Antibody substitutions against a bacterial TNase-like protein

The target is a bacterial TNase-like domain-containing protein: MSKGKVTRVIDGDTFKVKGGKAIRLANVRAPELGTQGGAKARNELNERIGGKTISYNTAGKSYGRDVANVKVAGKSVNQAMRNKGYVNKGK

The starting antibody Fv, with heavy (HC) and light (LC) chains each numbered sequentially: VH: EVQLLESGGGLVQPGGSLRLSCAASGFTFSLYDMSWVRQAPGKGLEWVSAIDQNGANTYYADSVKGRFTISRDNSKNTLYLQMNSLRAEDTAVYYCAREKLGVVFVLDLWGRGTLVTVSS VL: QSVLTQPPSVSAAPGQKVTISCSGSSSITENNSFSWYQQLPGTAPKLLIYDNNKRPSGIPDRFSGSKSGTSATLGITGLQTGDEADYYCGTEGDDGNSLVFGGGTKLTVL

Backbone model:
């Protein structure tokens, strides 16, 4: 279990931590940033994790990012975002 | 036309205040994070402040924390910089800049700048 | 203070190639992507390169970028007199909440 302080939320499924590492939420799929839906998803992730220290377990890598299961205060961020409907079709 | 137009620069005494505005047009302003960058006469670029697309998060260079406040009004497509307790070293051209989507702190559109002069 | 170091000036003749370096401590350079900006005399800066080596639309391929170790590099080939400008590198600061520019490099085309 690794920890990191969130420095910037990039979009609804990707953020950076102090030190510059980019982390993607495993099993979460946000709409594209250039849409109102993408902006909304980014805001919802930012409300959950922005400026906070999160814990994560790396589940893989994708395009130079760690793909991870992420928690804040013991609660899954991945599941919270999936509960909002940010999922891939067929998952 | 995609553009950013700054206004509100001028001459002000040390300790004074000034409010800069930046009018955005030609793109959907509410989707983009925005920055202010300044450049003192004959000097390099210095990032000043940034704000995310809905205004919930703001960021400041250490040199301006507590004195400057960035804000935006998405209904008016306008970015603001309230500058208080101005000092001679705040003298610069102030640029409004748009952050590129999907990357952090990459400025893909810049205004023409507005000059702020802080002098007694 | 985070410092990105660039040479203050470079020069070359029309048609030649130059490189402009940008270096900093490993805390800034290790995990961060670099961007490059051109500022023609009397104008606002313009984005040339982002994500170390990507060009935005409208930037000719004689402008290139790379990153190796603790250093980012802007390359310009086929120099033209219109390339006379100040060039700035940029990356996020080590706090992750700021943008840091290099001190700038003045390119003179002789």
């Amino acid at each position: 279990m690794s920890k990191g302080k969130v420095t910037r939320v990039i979009d609804g499924d990707t953020f950076k931590v102090k030190g510059g590492k980019a982390i993607r939420l495993a099993n979460v799929r946000a709409p594209e940033l250039g849409t109102q839906g993408g902006a909304k998803a980014r805001n919802e992730l930012n409300e959950r994790i922005g400026g906070k220290t999160i814990s994560y377990n790396t589940a893989g890598k994708s395009y130079g990012r760690d793909v991870a299961n992420v928690k804040v205060a013991g609660k899954s961020v991945n599941q919270a975002m999936r509960n909002k409907g940010y999922v891939n079709k067929g998952k | 036309e995609v553009q950013l137009l700054e206004s509100g620069g001028g001459l002000v005494q040390p300790g004074g205040s000034l409010r800069l505005s930046c009018a955005a047009s030609g793109f959907t302003f509410s989707l983009y994070d925005m920055s202010w960058v300044r450049q003192a006469p004959g000097k390099g670029l210095e990032w000043v402040s940034a704000i995310d697309q809905n205004g919930a998060n703001t960021y400041y260079a250490d040199s301006v924390k507590g004195r400057f406040t960035i804000s935006r009004d998405n209904s008016k497509n306008t970015l603001y910089l309230q500058m208080n307790s101005l000092r001679a070293e705040d003298t610069a051209v102030y640029y409004c800049a748009r952050e590129k989507l999907g990357v952090v702190f990459v400025l893909d559109l810049w205004g023409r700048g507005t000059l702020v002069t802080v002098s007694s | 203070q985070s410092v990105l170091t660039q040479p203050p000036s470079v020069s070359a003749a029309p048609g030649q190639k130059v490189t402009i370096s940008c270096s900093g401590s490993s805390s800034i350079t290790e995990n961060n992507s670099f961007s490059w900006y051109q500022q023609l005399p009397g104008t606002a800066p313009k984005l040339l390169i982002y994500d170390n080596n990507k060009r935005p639309s409208g930037i000719p391929d004689r402008f290139s970028g790379s990153k190796s170790g603790t250093s980012a590099t802007l390359g310009i080939t086929g120099l033209q007199t219109g390339d006379e400008a100040d060039y700035y590198c940029g990356t996020e600061g080590d706090d992750g909440n700021s943008l840091v520019f290099g001190g700038g490099t003045k390119l003179t085309v002789l």

All structures and outcomes here are computed predictions, and no binding has been measured.

What happens when LC asparagine 32, in CDR-L1, changes to phenylalanine? The candidate scores above the starting design and becomes the best design so far. Asn32 only grazes the target's Lys16 and Gly20, whereas the ring rests against its Gly19 and Gly20. Glycines leave the backbone exposed, which probably suits a flat side chain. HC Val104 loses contact with target Ile10.

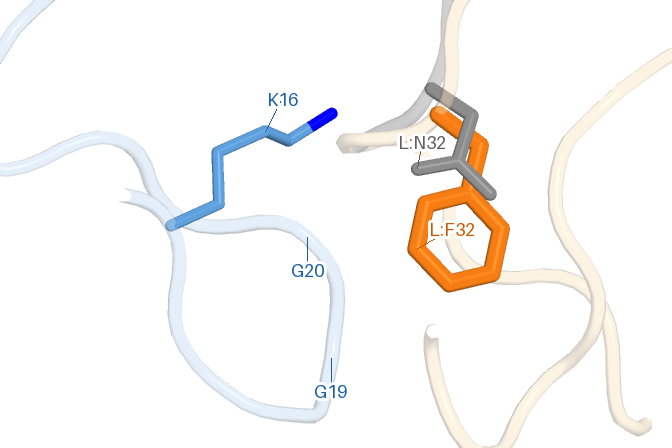
LC asparagine 32 (gray) to phenylalanine (orange), with target Lys16, Gly19 and Gly20 (blue). The close-ups each come from a single predicted structure, whose polar contacts are dashed; some don't hold up in repeat predictions, and the text doesn't count them.

How about HC glutamine 53 to asparagine, together with LC asparagine 31 to tyrosine? This scores above the best design so far, and both substitutions carry forward. In CDR-H2, Gln53 hydrogen-bonds to the target's Arg42, Asn43 and Ala39 backbone, while the shorter Asn53 keeps only the Arg42 bond. LC Tyr31 trades a hydrogen bond to the target's Gly19 backbone for a position along Gly20 and Lys21, and HC Tyr59 gains contact with target Arg8. Neither substitution can be credited alone.

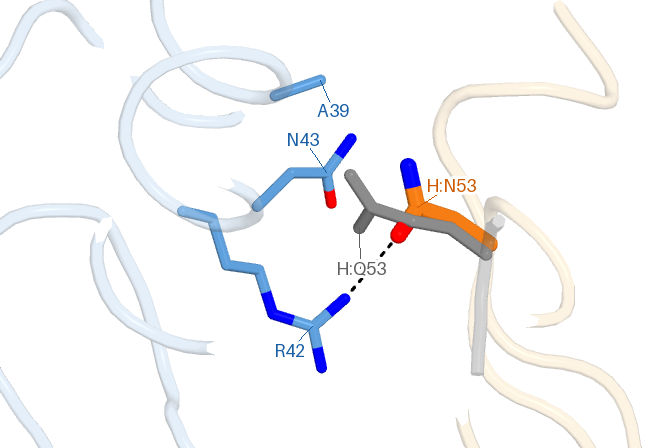
HC glutamine 53 to asparagine, with target Ala39, Arg42 and Asn43.

What does HC aspartate 33 to glutamate do in CDR-H1? It scores far below the best design so far. Both acids form salt bridges with the target's Arg8 and Arg42, and HC Asp52 even gains one with that Arg42, so the contacts don't explain the drop. The longer side chain may fit awkwardly.

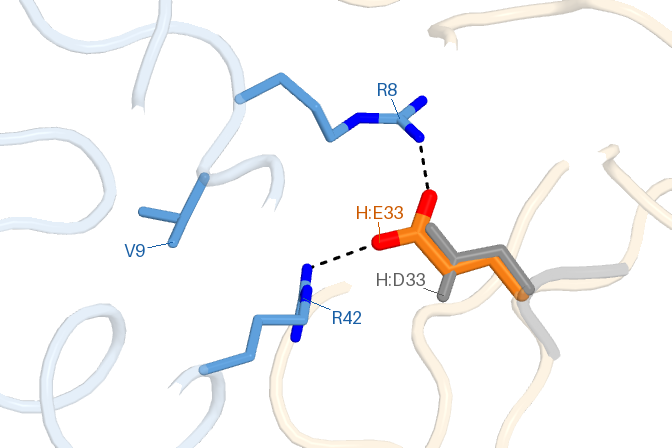
HC aspartate 33 to glutamate, with target Arg8, Val9 and Arg42.

And HC valine 104 to glutamate, in CDR-H3? Its score falls far below that of the best design so far. Val104 sits against the target's Arg8 and Lys16. Glu104 leaves Arg8, touches Ile10 and forms a salt bridge with Lys16. Moving a charge out of water and up against an isoleucine may cost more than the bridge repays.

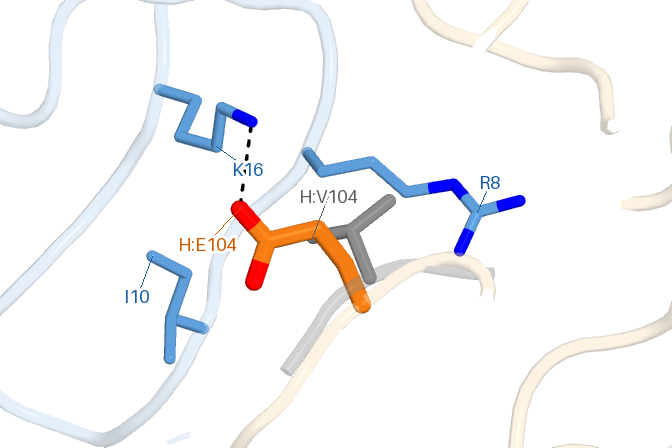
HC valine 104 to glutamate, with target Arg8, Ile10 and Lys16.

How does HC leucine 101 to proline fare? The best design so far stays, as this candidate scores far below it. Both side chains touch the target's Leu33, but proline restricts the backbone and may distort CDR-H3. Contacts shift elsewhere too: HC Leu31 picks up target Thr35, and LC Phe32 loses target Gly19.

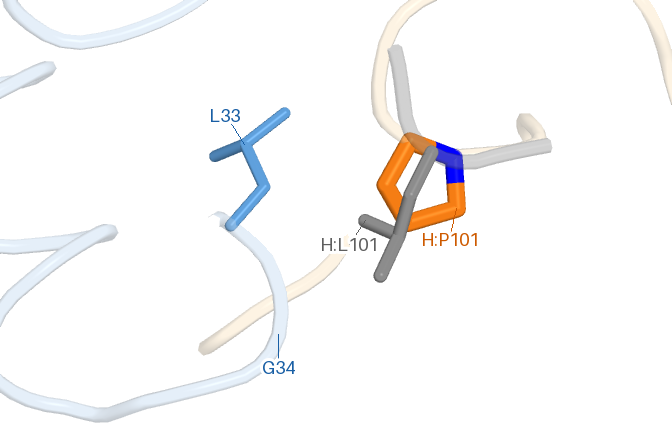
HC leucine 101 to proline, with target Leu33 and Gly34.

What follows from HC glutamate 99 to aspartate, also in CDR-H3? The candidate scores below the best design so far. The salt bridge with the target's Arg8 survives, though HC Tyr59 loses contact with that arginine. Perhaps the shorter acid reaches Arg8 only at some cost to the surrounding fit.

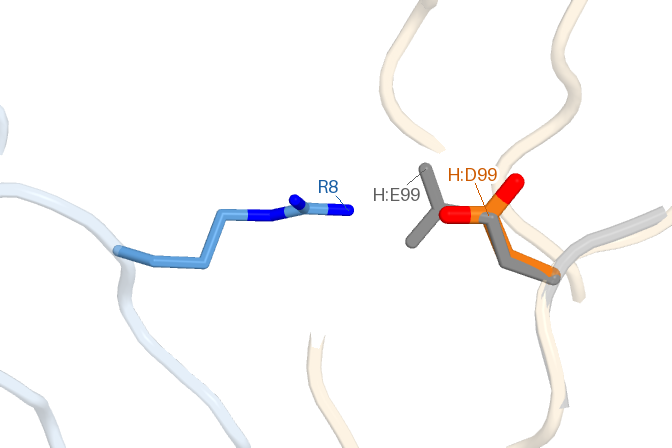
HC glutamate 99 to aspartate, with target Arg8.

What if HC asparagine 53 goes to phenylalanine while LC phenylalanine 32 returns to asparagine? The pair scores far below the best design so far. HC Phe53 leans on the target's Arg42 and Asn43 but cannot keep the hydrogen bond to Arg42, and LC Asn32 no longer covers the target's glycines. HC Leu31, Asp52 and Asn54 also lose contacts with target Gln36, Asn46 and Asn43, respectively. The earlier result at LC 32 suggests that the reversal contributes, but the share of HC Phe53 is unknown.

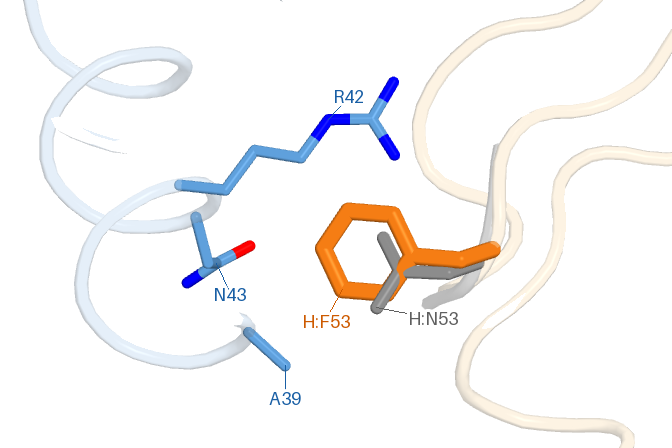
HC asparagine 53 to phenylalanine, with target Ala39, Arg42 and Asn43.

Where does LC tyrosine 31 to arginine land? It scores far below the best design so far. Arg31 gives up the ring's contacts with the target's Gly20 and Lys21 and turns to Gly19, hydrogen-bonding to its backbone. LC Thr29 loses its own bond to that backbone, and HC Tyr59 slips off target Arg8. A flexible, positive side chain is plausibly a poor match for this lysine-flanked loop.

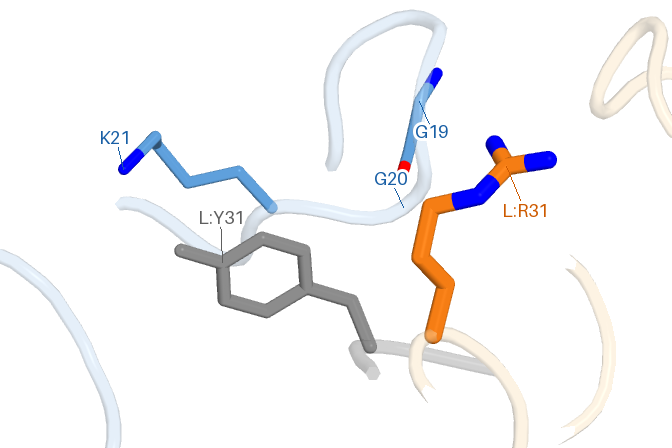
LC tyrosine 31 to arginine, with target Gly19, Gly20 and Lys21.

What comes of HC aspartate 52 to tyrosine, in CDR-H2? Scoring above the best design so far, this candidate takes its place. Asp52 hydrogen-bonds to the target's Asn46. Tyr52 lies against its Arg8, Arg42 and Asn46 and hydrogen-bonds to its Val9 backbone. Aromatic rings pair well with arginines, which may outweigh the close contacts lost between HC Asn54 and target Asn43 and between HC Tyr59 and target Arg8.

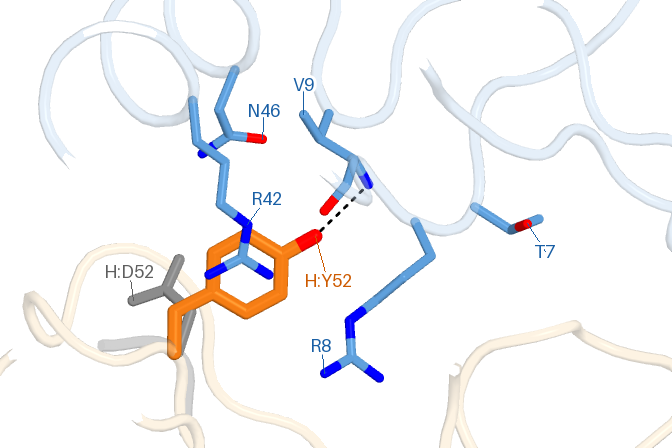
HC aspartate 52 to tyrosine, with target Thr7, Arg8, Val9, Arg42 and Asn46.

What about LC tyrosine 31 to histidine? It scores about level with the best design so far, so tyrosine stays. Histidine lies along the same target residues, Gly20 and Lys21. Set beside the arginine result, this suggests that a flat ring matters more here than tyrosine's hydroxyl.

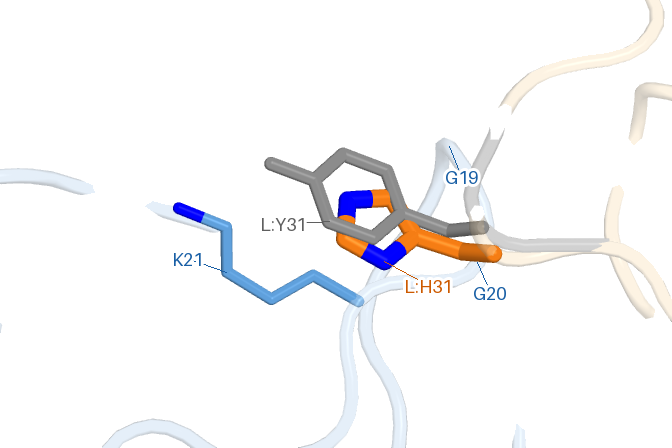
LC tyrosine 31 to histidine, with target Gly19, Gly20 and Lys21.

What is the effect of HC aspartate 33 to tryptophan with HC glutamate 99 to tyrosine? Together they score far below the best design so far. The model cannot place this antibody on the target reliably, so its contacts are unknown. The original acids both pair with target Arg8, and Asp33 also with target Arg42. Lost charge and added bulk are likely causes, though the two substitutions cannot be separated.

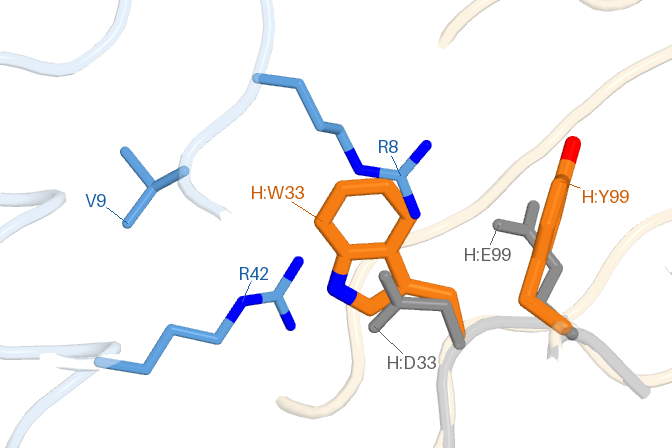
HC aspartate 33 to tryptophan and glutamate 99 to tyrosine, laid onto the earlier design's pose, with target Arg8, Val9 and Arg42.

How does HC tyrosine 59 to threonine compare? The score is much the same as for the best design so far, which is retained. By now Tyr59, in CDR-H2, only brushes the target's Thr7, and Thr59 makes no consistent contact, so there seems to be little to lose.

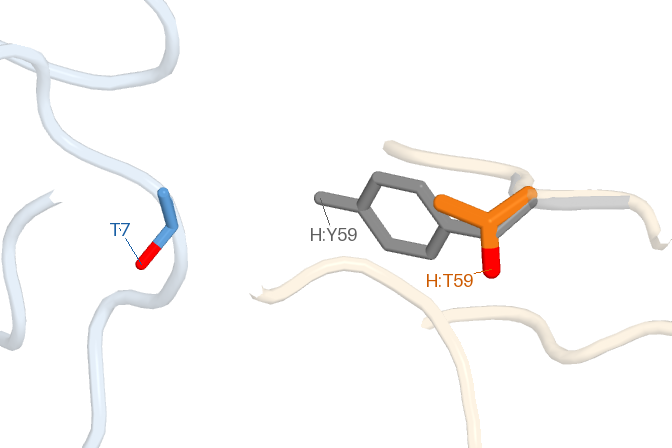
HC tyrosine 59 to threonine, with target Thr7.

And HC leucine 31 to tyrosine, combined with HC leucine 101 to serine? This combination scores below the best design so far. In CDR-H1, Tyr31 keeps the leucine's contacts with the target's Gly34 and Gln36, adding Thr35 and a hydrogen bond to the Gln36 backbone. Small, polar Ser101 hardly reaches target Leu33. Losing that hydrophobic contact could explain the drop, but neither substitution is tested alone.

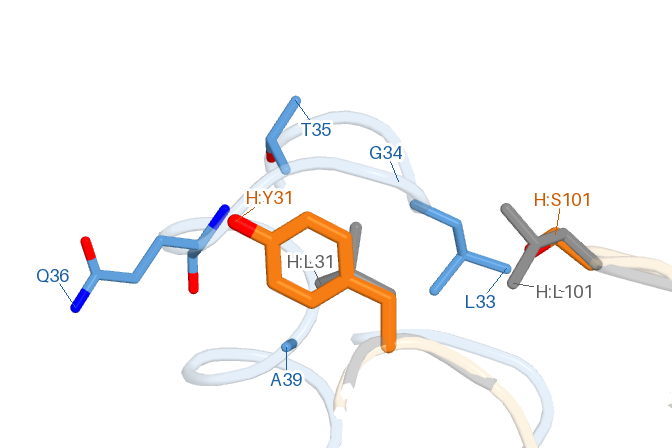
HC leucine 31 to tyrosine and leucine 101 to serine, with target Leu33, Gly34, Thr35, Gln36 and Ala39.

What does HC valine 104 to alanine bring? It scores roughly even with the best design so far, and valine remains. Val104 now touches the target's Arg8, Ile10 and Lys16, while alanine keeps only Arg8. The other contacts appear dispensable, so glutamate's earlier drop more likely reflects its charge or length than the loss of valine.

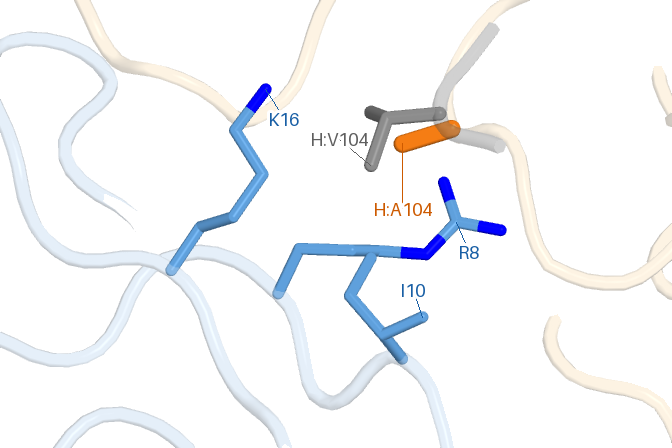
HC valine 104 to alanine, with target Arg8, Ile10 and Lys16.

What happens with HC tyrosine 52 to lysine? The result scores below the best design so far. Lysine keeps the hydrogen bond to the target's Val9 backbone, but replaces the ring's contacts with a positive charge near its Arg8 and Arg42, where repulsion is likely. HC Asn54 also swaps its hydrogen bond to target Asn43 for simple contact.

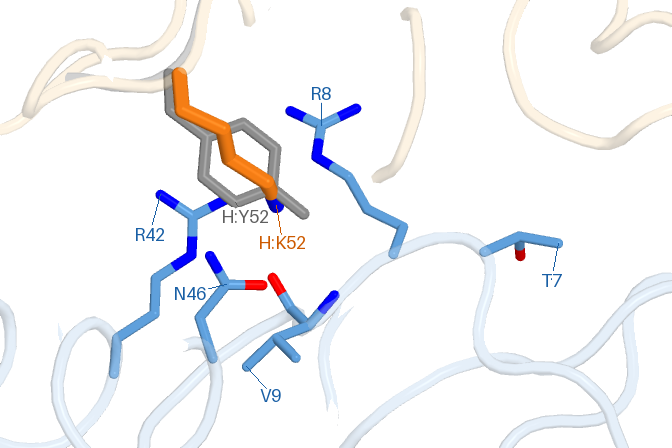
HC tyrosine 52 to lysine, with target Thr7, Arg8, Val9, Arg42 and Asn46.

The best design overall carries HC Tyr52 and Asn53 with LC Tyr31 and Phe32. It scores far above the start, and its interface is predicted with confidence.

Its sequence is: VH: EVQLLESGGGLVQPGGSLRLSCAASGFTFSLYDMSWVRQAPGKGLEWVSAIYNNGANTYYADSVKGRFTISRDNSKNTLYLQMNSLRAEDTAVYYCAREKLGVVFVLDLWGRGTLVTVSS VL: QSVLTQPPSVSAAPGQKVTISCSGSSSITEYFSFSWYQQLPGTAPKLLIYDNNKRPSGIPDRFSGSKSGTSATLGITGLQTGDEADYYCGTEGDDGNSLVFGGGTKLTVL

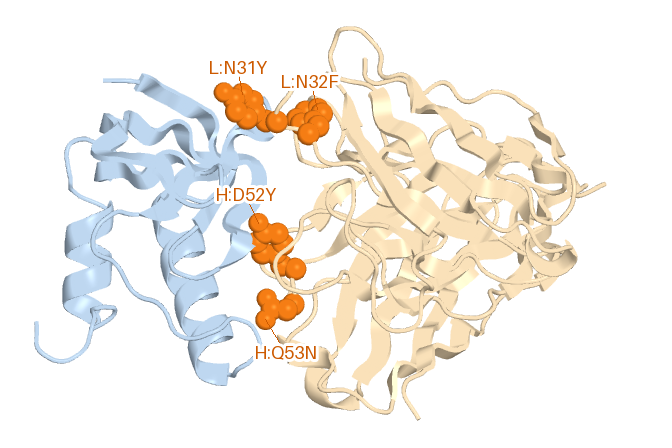
The final complex, with the target pale blue, the antibody pale orange and side chains that differ from the start as orange spheres.

Around the target's Arg8 and Arg42, the predictions favor acids of particular lengths, aspartate at HC 33 and glutamate at HC 99, with tyrosine at HC 52. Along its Gly19 to Lys21 loop they favor rings: phenylalanine at LC 32 and tyrosine or histidine at LC 31. Leucine at HC 101 suits target Leu33, a small nonpolar residue suffices at HC 104, and HC 59 appears to matter little.

The modelled interface also has HC Asn53, Asn54 and Asn57 hydrogen-bonding to target Arg42, Asn43 and Asn46, HC Leu31 against target Gly34 and Gln36, LC Thr29 bonding to the target's Gly19 backbone, and LC Glu92 paired with target Lys16, though none is tested alone. The predictions argue against positive charge at HC 52 or LC 31, glutamate at HC 104, proline at HC 101, and replacing both arginine-facing acids with bulky rings.